# Substitutions in a minibinder against a YfcL family protein

The target was a YfcL family protein with the sequence: MLSEYESYLLDKIDSRVEHATDDELFAGGYLQGHITLAIAELEQENNMQLEALRARVEESIKKAIKAGELSPPDQVLVLSTWNDLVNSIN

The starting minibinder had the sequence: PSEETKRKVQEAFEEHEKEFKELVKEHKETRAELREVRAKDPELGKELMKEAGKDFRKSTKELFQKLKRKLKEILS

Backbone model:
Amino acid sequence: MLSEYESYLLDKIDSRVEHATDDELFAGGYLQGHITLAIAELEQENNMQLEALRARVEESIKKAIKAGELSPPDQVLVLSTWNDLVNSIN
Amino acid sequence: PSEETKRKVQEAFEEHEKEFKELVKEHKETRAELREVRAKDPELGKELMKEAGKDFRKSTKELFQKLKRKLKEILS
């Protein structure tokens, strides 16, 4: 279940690479890292719900923003890209 | 899973997080340098920035594959 979400999300990120701007290429790689970590953590917790994945990835990104990892434009792009990706699963 | 196995899994996640944060830091530094190149030579800077973005994506994917391999070894 989570492995299917992971494959879908990473394939969607990969499909965007050809036509991505430099900022979008950054956002994709950044999200790939956070998505991968969140899924691995949820699998260890046996939590296979999409809602849990959405919350964990968003929480992970918000913690990184609070730690100063992203400029404000990158924050907007990363979060909007994540929302586009996770909402497309439906 | 044993307590030793749980400890090894936690260490694998911690190492991955550290490596990912370092990769992000290095890429941000590269982007800063390439923005200066782009200011002086827009076409070269644009091409170099796109290549750096592709390299960052590849490196992030390799870190994920490394984490998956490590977890597989611990849990096998």

All structures, and all judgments of whether a substitution helped, harmed or preserved binding, were computed rather than measured.

## The aromatic contacts and their polar surroundings

Changing binder Phe56 to Val lowered predicted affinity relative to the starting design. The ring, on the binder's second helix, had rested against target Phe26, Gly29 and Tyr30, and the variant could not be placed reliably on the target. The starting interface may have depended on packing that the smaller valine could not supply.

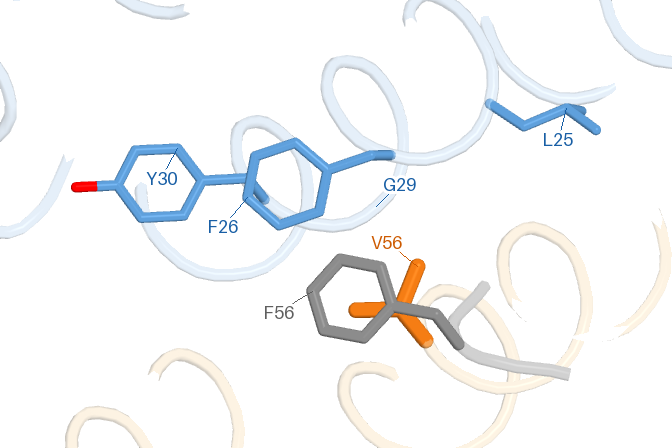
Binder Phe56 to Val beside target Leu25, Phe26, Gly29 and Tyr30, with the old side chain gray, the new one orange and target residues blue. Each close-up shows one of several predicted models, with close polar atoms joined by dashes; the discussion ignores those that don't recur across predictions.

The paired binder substitutions Lys21 to Met and Leu67 to Ala also had a negative predicted effect. The original residues had only grazed target Glu69 and Ala40, respectively, yet the variant had no dependable binding model. Such marginal contacts did not explain the loss.

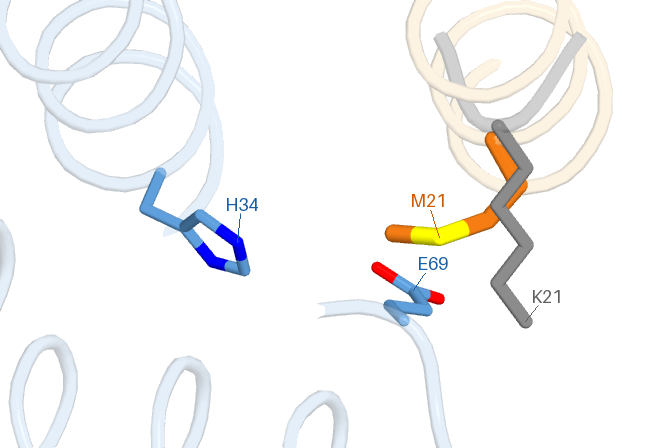
Binder Lys21 to Met, with target His34 and Glu69.

With binder Lys50 changed to Ser, predicted affinity stayed about level. A hydrogen bond to the backbone of target Glu18 gave way to a faint contact with target Leu25, suggesting that the bond contributed little. Like every design that merely tied, this one was not carried forward.

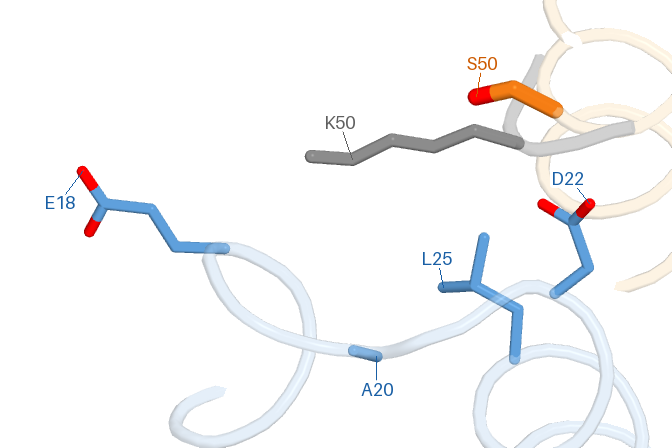
Binder Lys50 to Ser, with target Glu18, Ala20, Asp22 and Leu25.

Binder Phe13 to Met, combined with Thr60 to Asn, was predicted to be roughly neutral. On the first helix, methionine kept the ring's contacts with target Ala40 and Glu41 but lost Leu37 and Gln44. Asn60 hydrogen-bonded to the backbone of target Gly29, which threonine had only brushed, while binder Phe56 lost its packing against target Tyr30. Gains and losses may have cancelled.

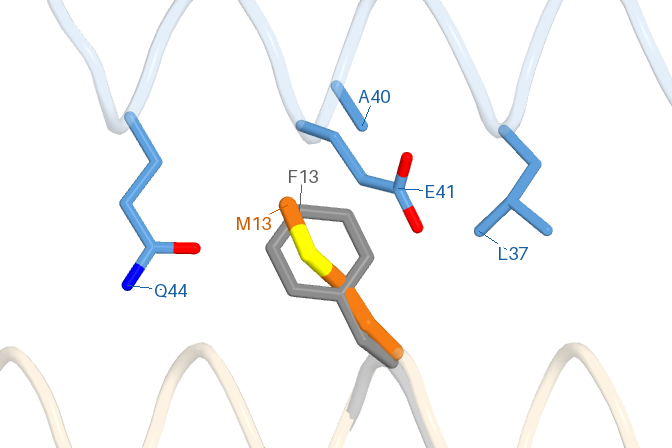
Binder Phe13 to Met, with target Leu37, Ala40, Glu41 and Gln44.

A design carrying Phe13 to His and Phe20 to Tyr was expected to be a weaker binder. Binder Phe13 had covered target Leu37, Ala40, Glu41 and Gln44, and binder Phe20 had lain over target Tyr30, Gly33 and His34. No convincing complex emerged for the variant. Both new rings are more polar and may have been costlier to bury, although their effects were not separated.

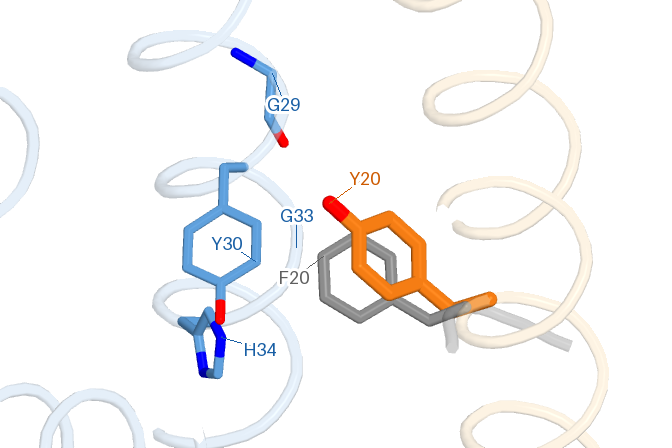
Binder Phe20 to Tyr, laid onto the earlier design's pose, with target Gly29, Tyr30, Gly33 and His34.

Predicted affinity barely moved when binder Lys21 to Tyr accompanied Lys61 to Ser. Tyrosine packed against target Glu69, which lysine had hardly reached. Serine gave up a salt bridge to target Asp14 and most of the contact with target Gln32, so the new packing possibly offset these losses.

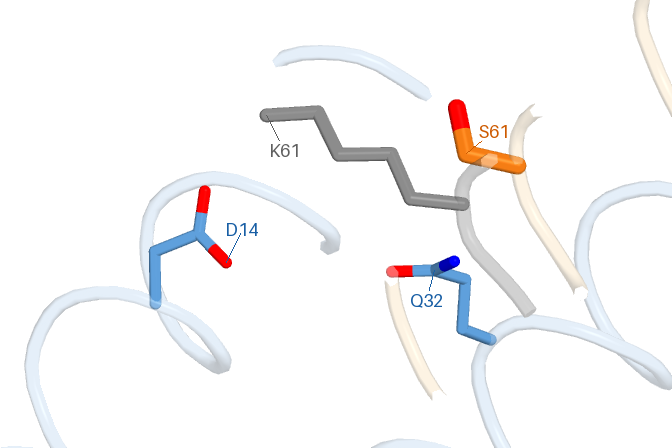
Binder Lys61 to Ser, with target Asp14 and Gln32.

For binder Val9 to Lys together with Arg31 to Trp, the predicted effect was negative. Valine had packed against target Gln44, while arginine had lain against target Phe26 and formed salt bridges with target Asp23 and Asp74. The variant's placement was uncertain. Tryptophan cannot balance those acidic groups, a plausible cause, though the change at binder position 9 may have contributed.

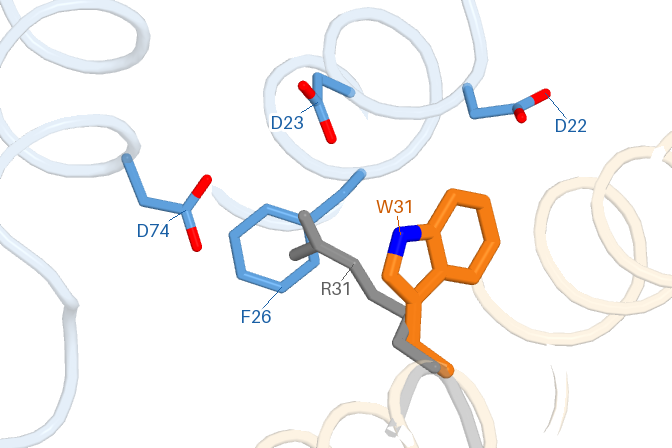
Binder Arg31 to Trp, with target Asp22, Asp23, Phe26 and Asp74.

The design with Lys50 to His and Lys54 to Tyr was expected to bind about as well as the start. Histidine exchanged the hydrogen bond to the backbone of target Glu18 for packing against target Leu25, and tyrosine made less contact with target Val17 than lysine had. Together, the rings appeared to offer no advantage over the flexible lysines.

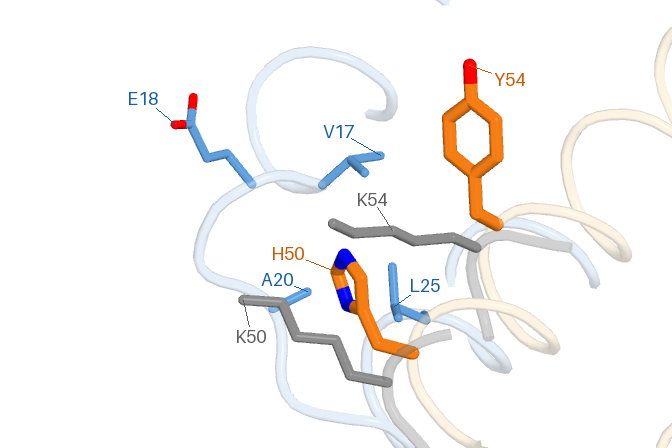
Binder Lys50 to His and Lys54 to Tyr, with target Val17, Glu18, Ala20 and Leu25.

Binder Leu34 to Ile left predicted affinity essentially unchanged. Neither side chain made lasting contact with the target from this first-helix position, consistent with a conservative exchange outside the binding surface.

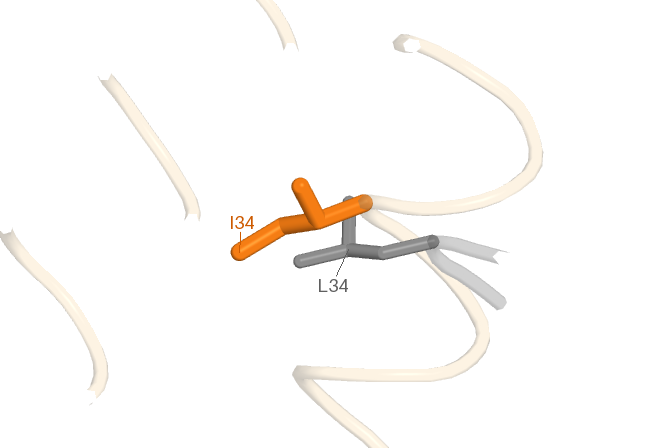
Binder Leu34 to Ile, with no target residue near enough to be drawn.

Predicted affinity fell with binder Phe20 to Trp and Met49 to Asn. Phenylalanine had fitted over target Gly33 between Tyr30 and His34, and methionine had leaned on target Asp22; the variant yielded no trustworthy arrangement. Glycine leaves a shallow hollow on a helix, and tryptophan may have been too large for this one, but asparagine could also have been responsible. The start remained the best design so far.

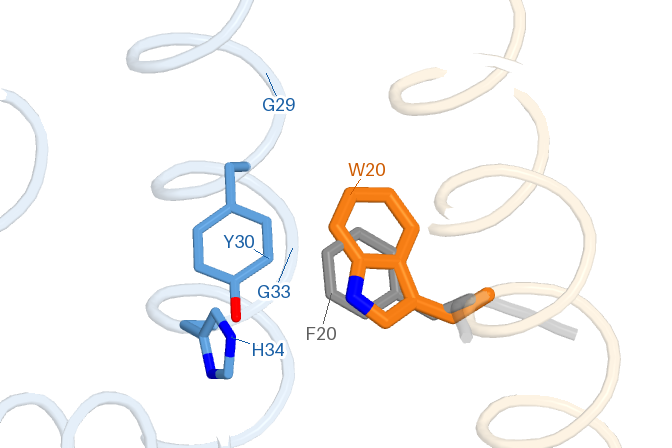
Binder Phe20 to Trp, laid onto the earlier design's pose, with target Gly29, Tyr30, Gly33 and His34.

## Along the target helix from Asp22 to Gln44

With binder Met49 to Leu and Phe64 to Asn, predicted affinity rose sharply. Leucine packed against target Asp22, as methionine had. Phe64 had rested on target Glu6 and Thr36, whereas asparagine kept the Thr36 packing and hydrogen-bonded to both that residue and the backbone of target Gln32. Elsewhere, binder His16 and Lys21 gained packing against target Leu37 and Glu69, respectively, and binder Lys50 bonded to the backbone of target Ala20. A small amide probably suited this polar patch better than a bulky ring, although neither substitution was tested alone. Both were carried forward.

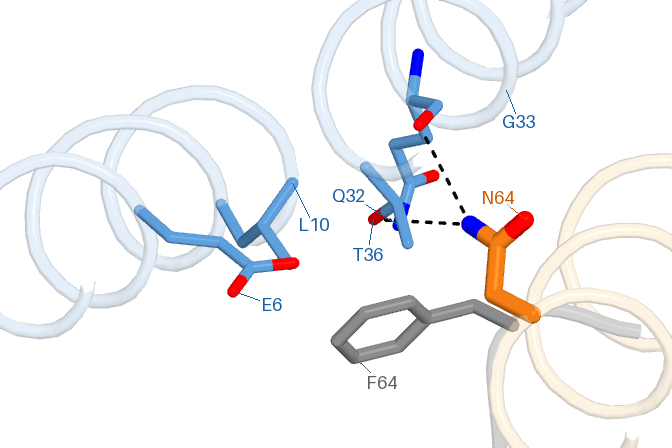
Binder Phe64 to Asn, with target Glu6, Leu10, Gln32, Gly33 and Thr36.

Against this new best design so far, binder Glu17 to Tyr had a strongly negative predicted effect. Both side chains packed against target Leu37, while binder Lys21 lost its packing against target Glu69. That modest difference did not readily account for so large a fall.

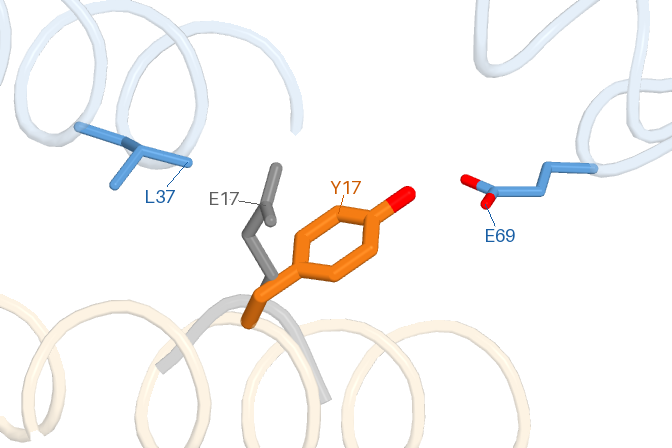
Binder Glu17 to Tyr, with target Leu37 and Glu69.

Combining Phe56 to Ser with Leu75 to Gln gave a design expected to be a much weaker binder. Serine lost the ring's contacts with target Phe26, Gly29 and Tyr30, while glutamine hydrogen-bonded to target Gln44, which leucine had only skimmed. Binder Lys28 and Lys50 gained packing against target Phe26 and Glu18, respectively. However, binder His16 came away from target Leu37, and binder Lys50 and Asn64 lost their bonds to the backbone of target Ala20 and Gln32. The fall may have reflected this wider rearrangement and could not be assigned to either substitution.

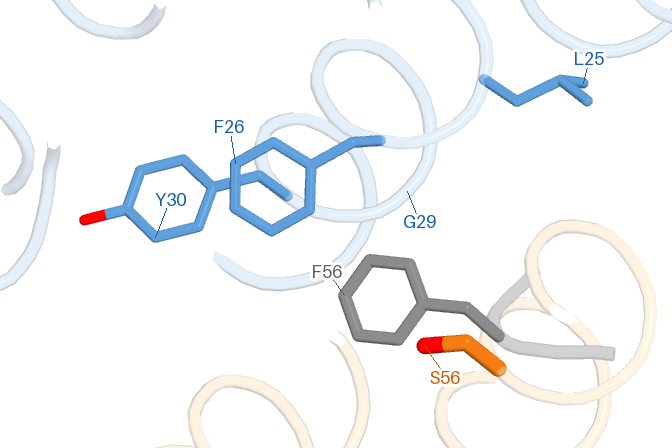
Binder Phe56 to Ser, with target Leu25, Phe26, Gly29 and Tyr30.

The predicted effect of binder Thr60 to Val was positive. Threonine had packed against target Gln32, and valine reached target Gly29 as well, although binder Lys50 lost its bond to the backbone of target Ala20. Valine has a methyl group where threonine has a hydroxyl, and this probably sat better against the glycine without adding much bulk. Val60 was retained.

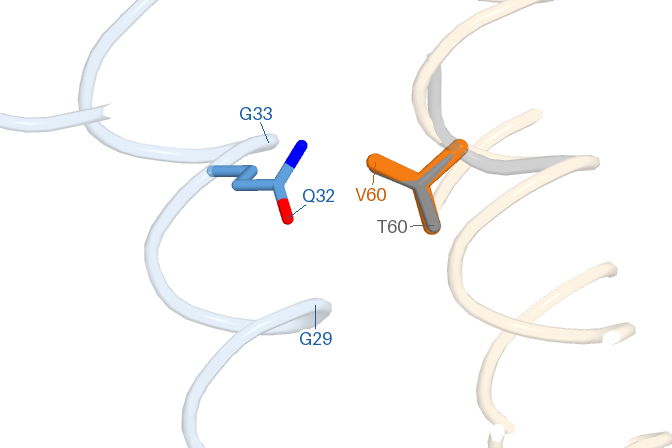
Binder Thr60 to Val, with target Gly29, Gln32 and Gly33.

## The surface around target Val17, Leu25 and Phe26

Adding binder Glu36 to Lys and Arg57 to Met raised predicted affinity further. Binder position 36 had no persistent target contact before or after. Arginine had formed a salt bridge with target Asp14, hydrogen-bonded to target Gln32 and the Ile13 backbone, and packed against target Gly28 and Gly29. Methionine lay instead against target Val17 and Leu25. Covering these nonpolar residues may have been worth more than polar bonds that compete with water, but an indirect effect of the charge reversal at position 36 could not be excluded. Both substitutions entered the best design so far.

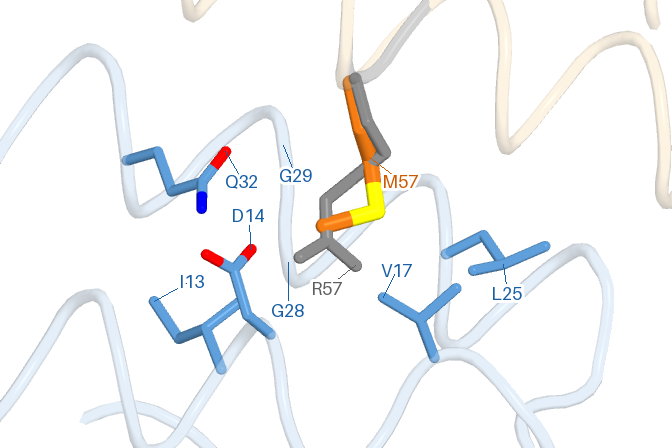
Binder Arg57 to Met, with target Ile13, Asp14, Val17, Leu25, Gly28, Gly29 and Gln32.

Binder Lys54 to Tyr with Met57 to Ala lowered predicted affinity. Tyrosine preserved lysine's packing against target Val17 and Leu25, but alanine reached neither and only grazed target Gln32. Binder Lys50 also lost its bond to the backbone of target Glu18. Since Tyr54 had earlier been part of a neutral pair, the missing methionine was the likelier cause.

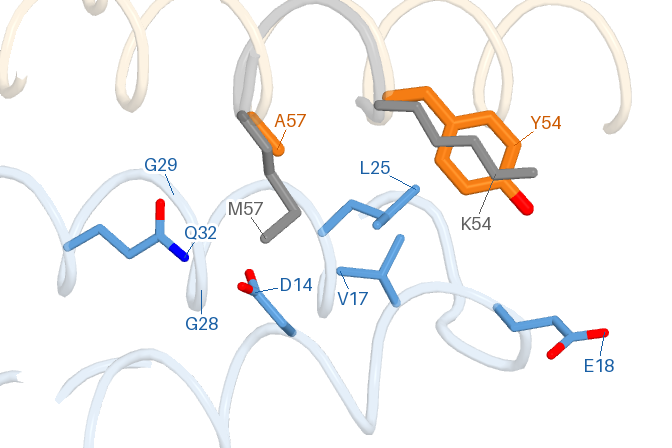
Binder Met57 to Ala and Lys54 to Tyr, with target residues including Val17, Glu18, Leu25 and Gln32.

A weaker binder was also predicted for Lys50 to Gln with Leu71 to Pro. Glutamine kept the bond to the backbone of target Ala20, but lost the bond to target Glu18 and the packing against target Leu25. Binder position 71 traded a glancing contact with target Ala40 for one with Gln44, and binder Leu67 settled against target Thr36, Leu37 and Ala40. Because earlier replacements of Lys50 had been tolerated, proline's tendency to distort a helix offered the more plausible, though unproven, explanation.

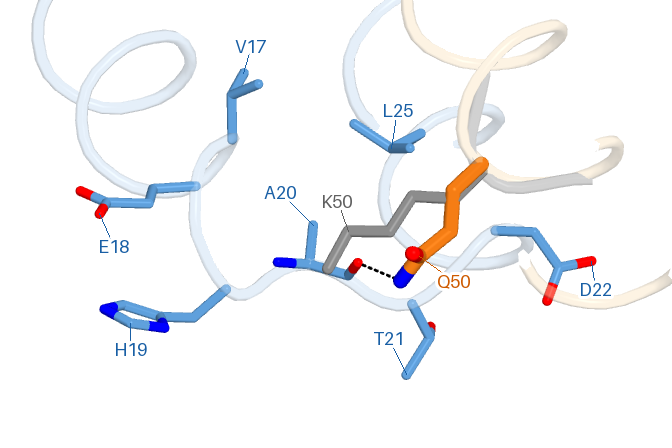
Binder Lys50 to Gln, with target residues including Glu18, Ala20 and Leu25.

Binder Phe56 to Ile made little difference to predicted affinity. The ring had packed against target Phe26, Gly29 and Tyr30, whereas isoleucine scarcely reached Phe26. Given the loss with valine in the starting design, the intervening substitutions may have made the interface less reliant on this ring.

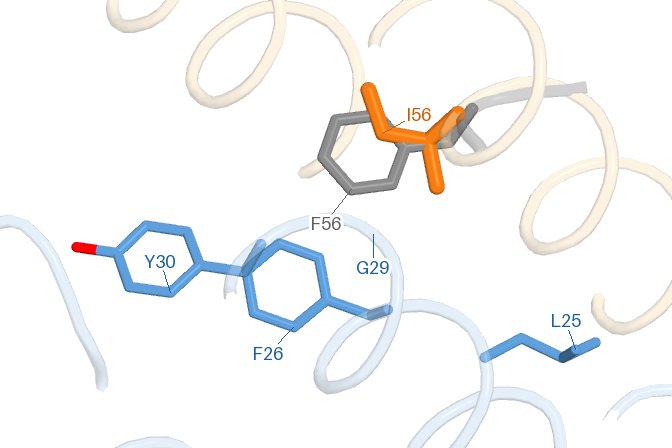
Binder Phe56 to Ile, with target Leu25, Phe26, Gly29 and Tyr30.

Made alone, binder Phe56 to Ser likewise had a roughly neutral predicted effect. Serine held none of the ring's contacts; binder Lys28 gained packing against target Phe26, and binder Lys61 lost its packing against target Gln32. The ring thus appeared dispensable here, and the earlier large fall with Ser56 may have arisen from the accompanying Gln75, the different background sequence, or both.

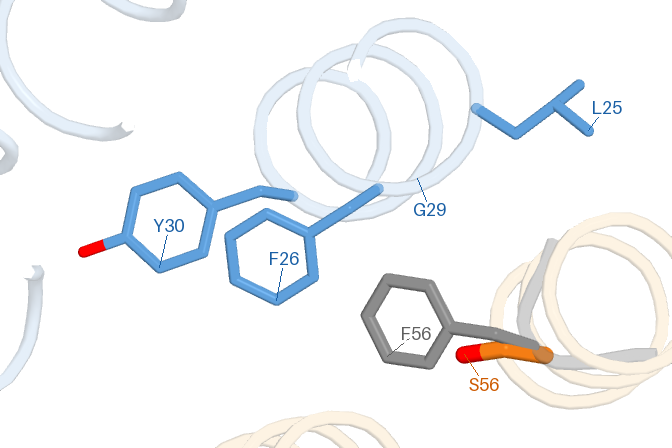
Binder Phe56 to Ser, with target Leu25, Phe26, Gly29 and Tyr30.

## The interface as a whole

The best design overall carried Glu36 to Lys, Met49 to Leu, Arg57 to Met, Thr60 to Val and Phe64 to Asn. Its interface was modelled with confidence, and it was expected to be a far stronger binder than the start.

Its sequence was: PSEETKRKVQEAFEEHEKEFKELVKEHKETRAELRKVRAKDPELGKELLKEAGKDFMKSVKELNQKLKRKLKEILS

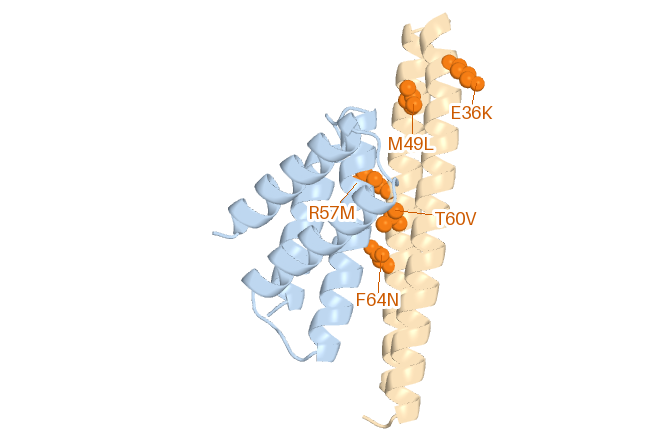
The final complex, with the target pale blue, the binder pale orange and side chains that differ from the start as orange spheres.

On the binder's first helix, the predictions favored keeping Phe13 against target Leu37, Ala40, Glu41 and Gln44, Phe20 over target Gly33, and Arg31 paired with target Asp23 and Asp74, although these positions were changed only in pairs. Binder Arg35 and Arg38, never varied, added salt bridges to target Asp23 and Asp22, respectively.

On the second helix, they favored a small hydrogen-bonding side chain at position 64, facing target Gln32 and Thr36, and a compact nonpolar one at 60, against target Gly29. The best design also had a long nonpolar side chain at 57, over target Val17 and Leu25, and leucine at 49, against target Asp22. Only the benefit of Val60 was isolated. Binder position 50 tolerated serine and histidine, while Phe56 could be replaced without predicted loss only in the best design.

The predictions argued against tyrosine at binder position 17 and against shrinking Phe56 in a less developed interface. With less certainty, because the substitutions came in pairs, they also disfavored larger or more polar rings at binder position 20, tryptophan in place of the charge at 31, alanine at 57 and proline within the second helix.